Engineer: The target is an anti-sigma regulatory factor from Actinomycetota, possibly one domain of it: MVDTIDLAVPADPIYVGLIRSAAAHIAAHADLTLDAIDDLRLAVDEAFAVLIAHNPESGTVSVRFHIHADHLAVEMTGPSGGPEPDRSSFAWTVLTALVHEVTTEVLPGKLVKLTLTAKAVASA

The starting nanobody is: QLQLVESGGGLVQAGGSMRLSCAASGSVDDYGMGWHRQAPGKQRELVAAILGSRTIYDDSVKGRFTISRDNTKNTVYLQMNSLKVEDTAVYYCARREMGGKGFAYWGQGTQVTVSS

A model of the two together, with the target as the first chain:
């Protein structure tokens, strides 16, 4: 990884706008297209909602941005309460349609991590 | 409250084309929008969605249907070509609800009937 940026907010929907704005700003510096930036904004909104769905307004949502030469990876960890996100859900469909790759991991303490990968598409 | 009004449905012969419109009382560009359909006795199913810069189609309509939107008119369209009898259904416009809950804010629906 070349650069990382860490952000944490309370697990409260009122704060998702900060994460969305940071993602858009960082994506612009990572040379994502305007369309890819808009897609990532929507993906971050959806991921936030997924991470707090079972335990709203409890704990912290932590975000780590990994700026690579050819992609941006966004790791979002939240107090889901245990189970991995339902891969048959509409939320999963949204995430996988908006970014190149979505992965999940259950962490100690019943935290869930979603990793969103958005590729920097070279303009041609 | 957001209101969605579908129009453009009717009777069409198999192989024909039809364009549905969904007029929204508010913005359609900051949210995902979709078309669903419900045939008699069946569950409502997603037909097409537009999310940010991306579009999603059910496999049964891929290549025949096109979803689009006009943000200046707050309107979403579904262009349906090469229609088949099995496309007969009530078609609904809906806006995405965040948090994995799928679509909310449904319209009243418009009937599409494809005759052989």

Analyst: Every structure here, and every gain, loss or tie, is computed rather than measured.

Engineer: Numbering sequentially along each chain, the first round makes R54Y and G102V in the binder. What happens?

Analyst: Arg54, in CDR2, forms a salt bridge with target Asp39, hydrogen-bonds to the Ala97 backbone and rests against Ala97 and Leu98. Gly102, in CDR3, has no consistent contact. The pair underperforms the start in silico, with no reliable pose. Losing the charge pairing is a plausible cause, though either substitution could contribute.

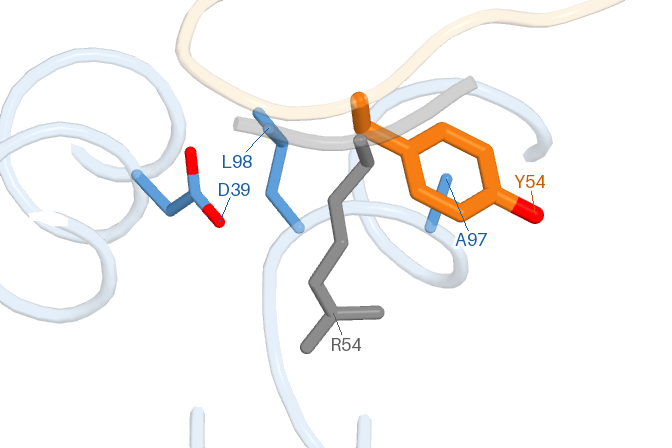
R54Y is shown with the old side chain gray, the new one orange, and target Asp39, Ala97 and Leu98 blue. Each close-up shows one of several predicted models, with close polar atoms joined by dashes; the text goes by what most predictions agree on, which may be fewer bonds.

Engineer: What about R54W alone?

Analyst: This replaces the same salt-bridging arginine and is predicted to be harmful. No dependable complex emerges. Tryptophan offers plenty of packing surface, but presumably cannot replace a positive charge beside target Asp39.

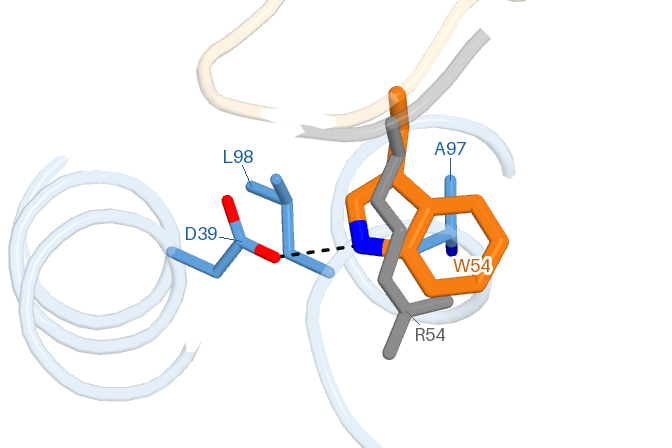
R54W is shown with target Asp39, Ala97 and Leu98.

Engineer: And D30F, in CDR1?

Analyst: Asp30 only grazes target Arg41. The substitution is predicted to be harmless, without benefit, so the start remains the incumbent. Phenylalanine brushes target Arg41 and Leu42, while binder Arg54 loses contact with target Leu98. The ring probably buries too little surface to help.

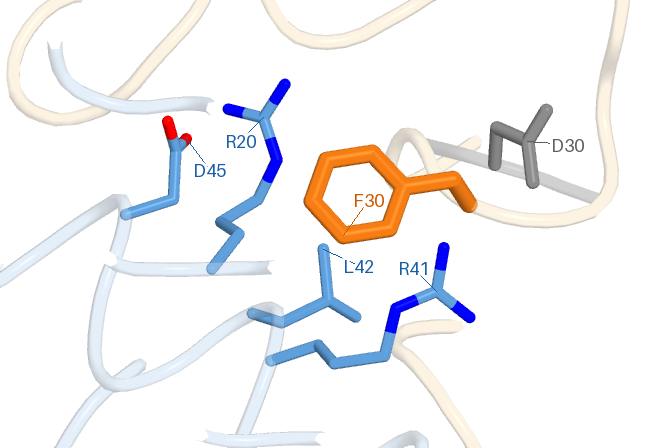
D30F is shown with target Arg20, Arg41, Leu42 and Asp45.

Engineer: How do L51H and G102M fare together?

Analyst: Leu51, in CDR2, sits against target Val94, while Gly102 has no regular partner. This variant underperforms in silico and cannot be placed confidently. Polar histidine may suit that hydrophobic patch poorly, but its effect is not separated from the methionine's.

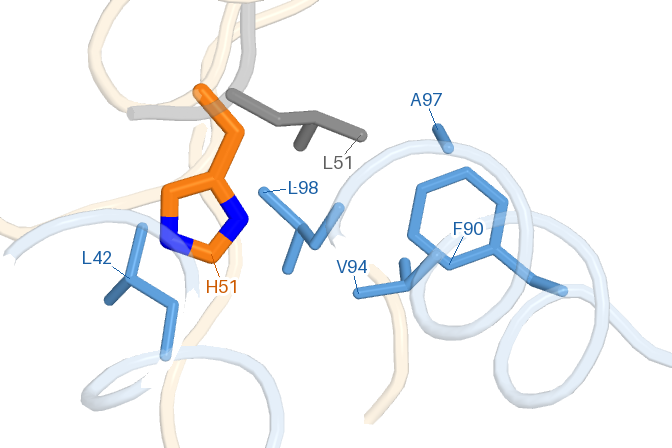
L51H is overlaid on the earlier pose, with target Leu42, Phe90, Val94, Ala97 and Leu98.

Engineer: What does I56Q do?

Analyst: Ile56, also in CDR2, leans on target Ala97. Glutamine is predicted to be harmful here, and the pose becomes uncertain. Alanine's methyl group offers an amide no hydrogen bond, so a nonpolar neighbour likely fits better.

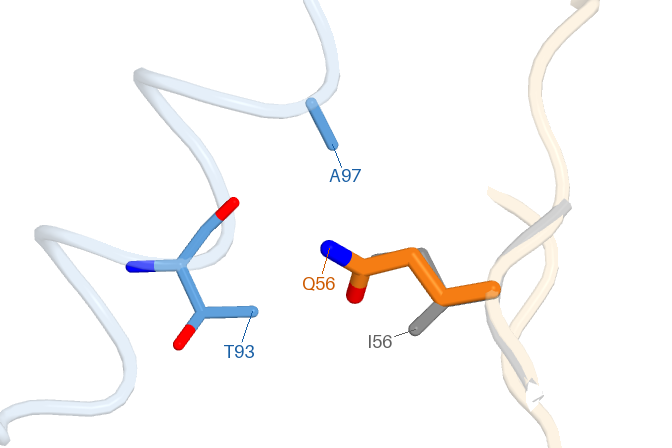
I56Q is overlaid on the earlier pose, with target Thr93 and Ala97.

Engineer: What about G32V, in CDR1?

Analyst: Gly32 makes no lasting target contact. The variant outperforms the start in silico and becomes the incumbent. Val32 itself only skims target Leu42, but binder Asp30 gains a salt bridge to target Arg41, and binder Leu51 and Ile56 now reach target Leu98 and Thr93, respectively. Valine restricts the backbone more than glycine does, so it may help by settling the surrounding loops.

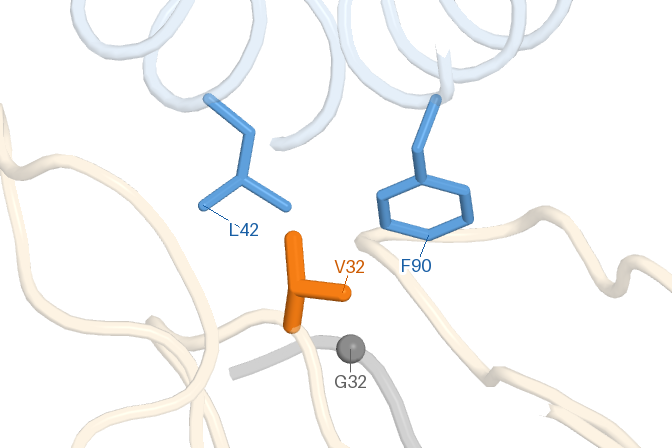
G32V is shown with target Leu42 and Phe90.

Engineer: With Val32 carried forward, what comes of M98V?

Analyst: Met98, in CDR3, lies against target Val16, Arg20 and Asp45. Valine ties with the incumbent in silico and is not kept. It touches those residues and target Pro13 only lightly, which suggests that close packing there contributes little in this design.

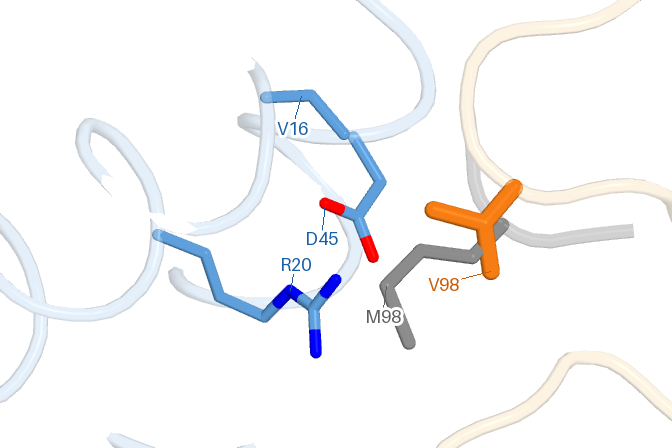
M98V is shown with target Val16, Arg20 and Asp45.

Engineer: And F103Y, further along CDR3?

Analyst: Phe103 meets target Phe90. Adding the hydroxyl is predicted to be harmful. Tyr103 holds no steady contact, and the binder loses both Asp30's salt bridge and Lys101's hydrogen bond to target Asn55. New contacts from binder Met98 to target Leu42, and from the Gly100 backbone to target Asp45, do not compensate. A polar tip may be awkward to accommodate beside Phe90.

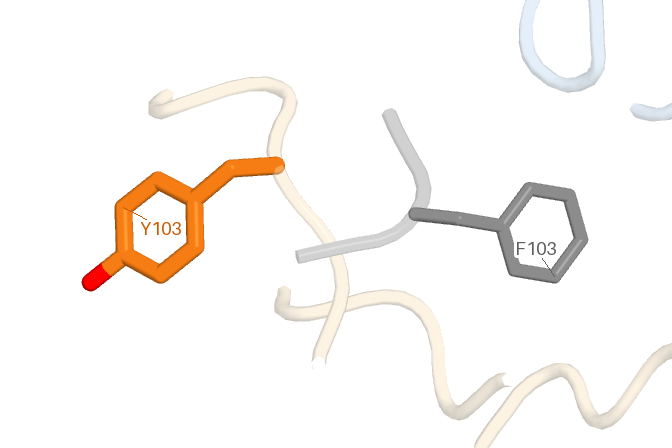
F103Y is shown with the old binder overlaid on the new pose.

Engineer: The next round combines D29I and L51V. How does it compare?

Analyst: Asp29, in CDR1, has no stable partner, and Leu51 contacts target Val94 and Leu98. The pair outperforms the incumbent by a wide margin in silico and replaces it. Ile29 still has no partner, while Val51 keeps only Leu98. Binder Asp30 and Met98 now press on target Leu42, and the Gly99 backbone hydrogen-bonds to target Glu46. Met98 leaves target Arg20, and Lys101 loses its bond to target Asn55. A shorter residue at 51 might let the loops seat better, but neither substitution can be credited alone.

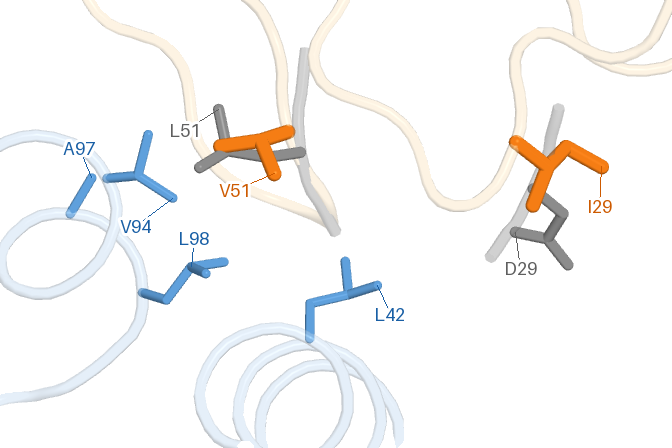
L51V and D29I are shown with target Leu42, Val94, Ala97 and Leu98.

Engineer: From the design carrying Ile29, Val32 and Val51, what do V51L and E97Q do?

Analyst: Val51 rests on target Leu98, and Glu97, in CDR3, has no persistent contact. Together the substitutions underperform badly in silico. Leu51 regains target Val94 and binder Met98 reaches target Val16, but Asp30 and Met98 come off target Leu42, and Arg54 off target Ala97. This fits a preference for the smaller residue at 51, although removing Glu97's charge may also matter.

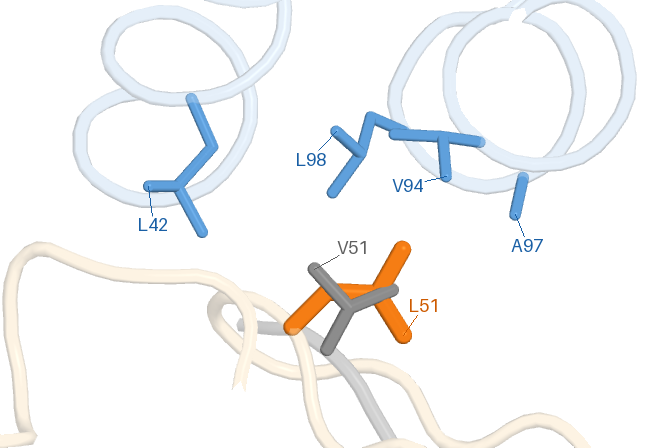
V51L is shown with target Leu42, Val94, Ala97 and Leu98.

Engineer: What about G52E with S53N, both in CDR2?

Analyst: Gly52 lightly touches target Asp39 and Leu42. Ser53 sits against target Asp35 and hydrogen-bonds to Asp39 through both backbone and side chain. The combination is predicted to be very harmful, leaving no trustworthy pose. Glutamate could crowd and repel Asp39, while asparagine could upset the hydrogen-bond geometry.

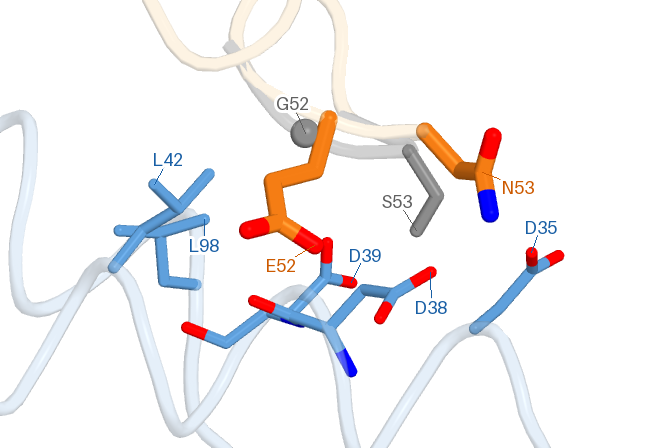
G52E and S53N are overlaid on the earlier pose, with target Asp35, Asp38, Asp39, Leu42 and Leu98.

Engineer: How does G99S fare?

Analyst: Gly99, in CDR3, bonds through its backbone to target Glu46. Serine underperforms severely in silico, with no reliable placement. That bond may require a backbone shape or close approach that glycine allows most easily.

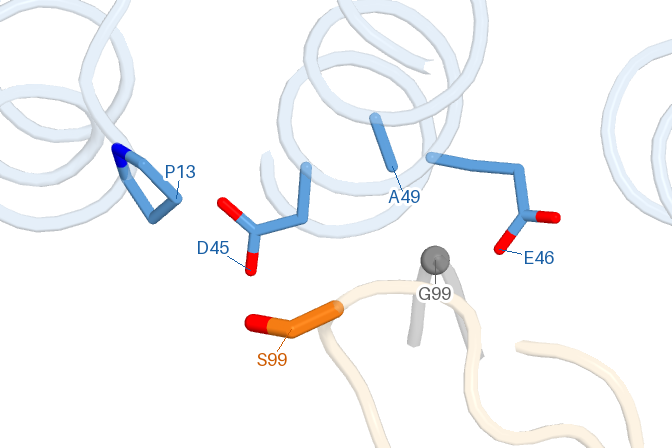
G99S is overlaid on the earlier pose, with target Pro13, Asp45, Glu46 and Ala49.

Engineer: And M98D, next door?

Analyst: In the incumbent, Met98 lies against target Leu42. Aspartate is predicted to be strongly harmful, and the binding mode is unresolved. Since valine is tolerated in an earlier background, the likely problem is placing a negative charge by a leucine and near target Asp45 and Glu46.

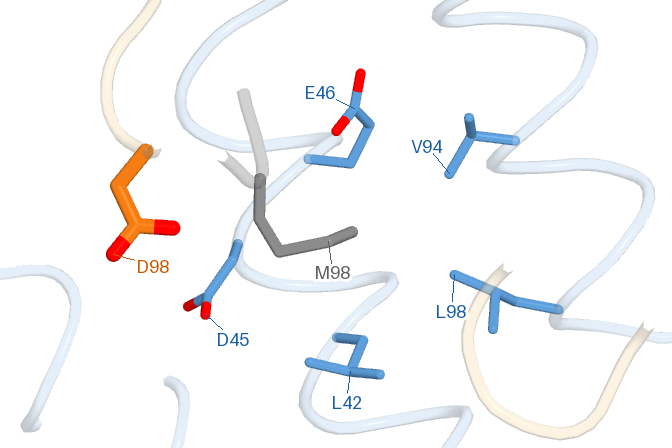
M98D is overlaid on the earlier pose, with target Leu42, Asp45, Glu46, Val94 and Leu98.

Engineer: What happens with two histidines, G52H and M98H?

Analyst: Gly52 grazes target Asp39 and Leu42, and Met98 contacts that same leucine. In silico, the variant greatly underperforms. His52 meets target Asp38 and Leu42 and hydrogen-bonds to Asp39. His98 and the Gly99 backbone engage target Asp45, and binder Ala49 reaches target Phe90. However, binder Asp30 leaves Leu42, and Ser53 loses its Asp35 contact and its backbone bond to Asp39. The new contacts seem to displace more valuable ones, though the blame cannot be divided.

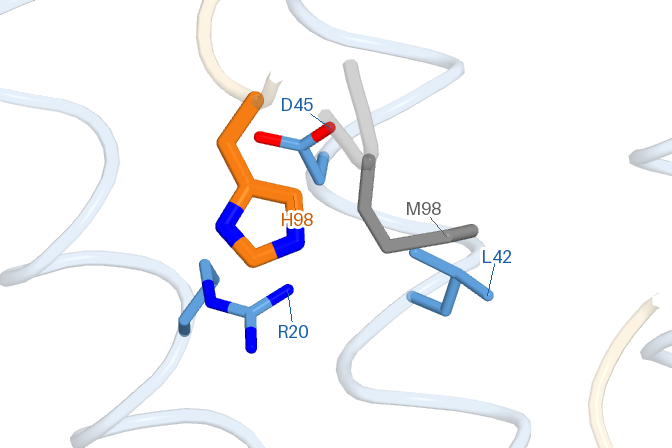
M98H is shown with target Arg20, Leu42 and Asp45, with the old binder overlaid on the new pose.

Engineer: What does R54E do?

Analyst: Arg54 still pairs with target Asp39 and lies along Ala97 and Leu98. Reversing its charge is predicted to be very harmful. Glu54 keeps only Ala97. Binder Val51 gains target Val94 and Ala97, but Ile56 loses Ala97, Asp30 loses target Leu42, and Met98 trades Leu42 for target Arg20. As with tyrosine and tryptophan, the missing positive charge is the likely cause, here perhaps compounded by repulsion.

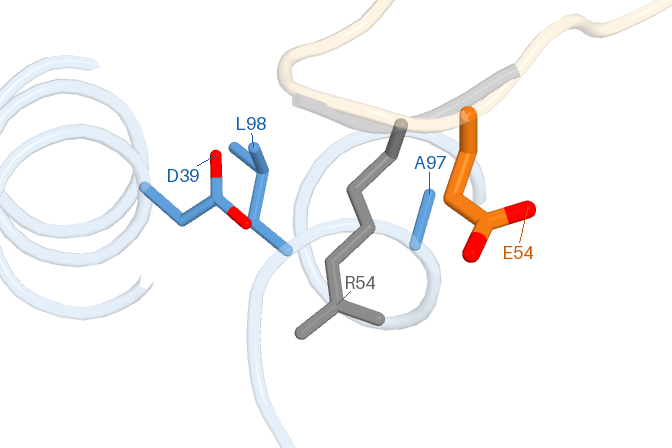
R54E is shown with target Asp39, Ala97 and Leu98.

Engineer: How about V51T with G52D?

Analyst: Val51 contacts target Leu98, while Gly52 skims target Asp39 and Leu42. This pair underperforms heavily in silico and yields no convincing pose. Threonine resembles valine in shape but brings a hydroxyl to a nonpolar patch, and aspartate puts an acid near Asp39. Either could be responsible.

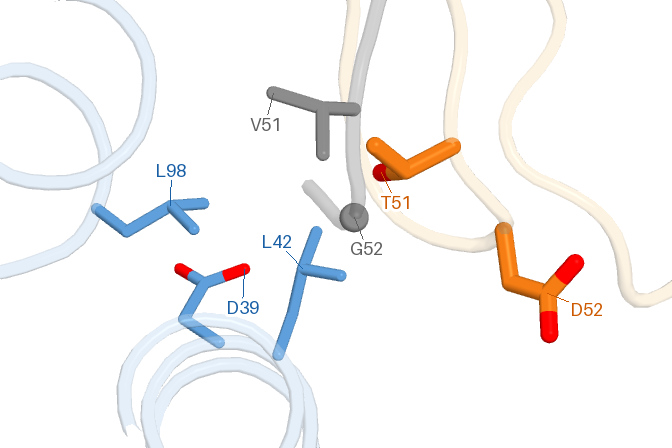
V51T and G52D are shown with target Asp39, Leu42 and Leu98.

Engineer: And D30S with R96G?

Analyst: Asp30 rests on target Leu42. Arg96, in CDR3, forms a salt bridge with target Glu46 and lies against Phe90. The substitutions are predicted to be highly harmful. Ser30 and Gly96 retain only faint contact with Leu42 and Phe90, respectively, and the binder's framework Leu46 also loses Phe90. Removing arginine's charge and packing plausibly explains much of this, but the round does not isolate it.

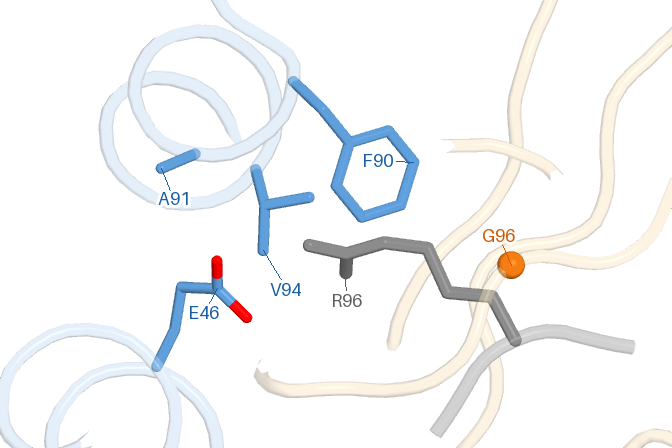
R96G is shown with target Glu46, Phe90, Ala91 and Val94.

Engineer: What about D30I alone?

Analyst: This again replaces the aspartate against target Leu42, and it underperforms sharply in silico. Ile30 merely brushes target Asp38, Arg41 and Leu42. Binder Arg54 loses its salt bridge and its contact with target Leu98, while Met98 shifts from Leu42 to target Arg20. Because phenylalanine is tolerated in the starting design, Asp30 may matter mainly once the loops adopt the incumbent's arrangement. The local contacts do not explain why the disturbance spreads so far.

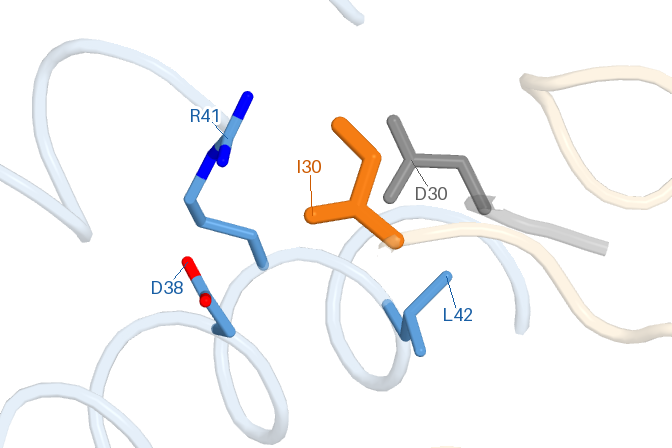
D30I is shown with target Asp38, Arg41 and Leu42.

Engineer: Which design ranks highest overall?

Analyst: The one carrying D29I, G32V and L51V, which far outperforms the start in silico and has a confidently predicted interface: QLQLVESGGGLVQAGGSMRLSCAASGSVIDYVMGWHRQAPGKQRELVAAIVGSRTIYDDSVKGRFTISRDNTKNTVYLQMNSLKVEDTAVYYCARREMGGKGFAYWGQGTQVTVSS

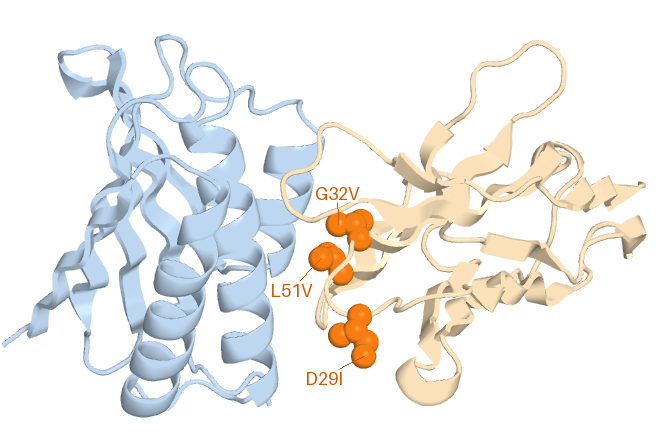
The whole final complex is shown with the target pale blue, the binder pale orange and side chains that differ from the start as orange spheres.

Engineer: What does this target want from a binder?

Analyst: The predictions favor positive charges and hydrogen bonds at two acids on its helices. Binder Arg54 and Ser53 engage target Asp39, while binder Arg96 and the Gly99 backbone engage target Glu46. The evidence is firmest for Arg54 and Gly99, each tested alone.

Around these, they favor mostly nonpolar packing. Binder Val32, Leu46 and Phe103 gather at target Phe90, Ile56 covers target Thr93 and Ala97, and a compact Val51 meets target Leu98. Binder Met98 and Asp30 share target Leu42. Ile29 arrives together with Val51, so its own contribution is unknown.

They disfavor acids at binder positions 54 and 98, more polar replacements at 56 and 103, serine at 99 and isoleucine at 30. Polar residues at 51 and replacements for Gly52 also look best avoided, though that evidence comes only from paired substitutions.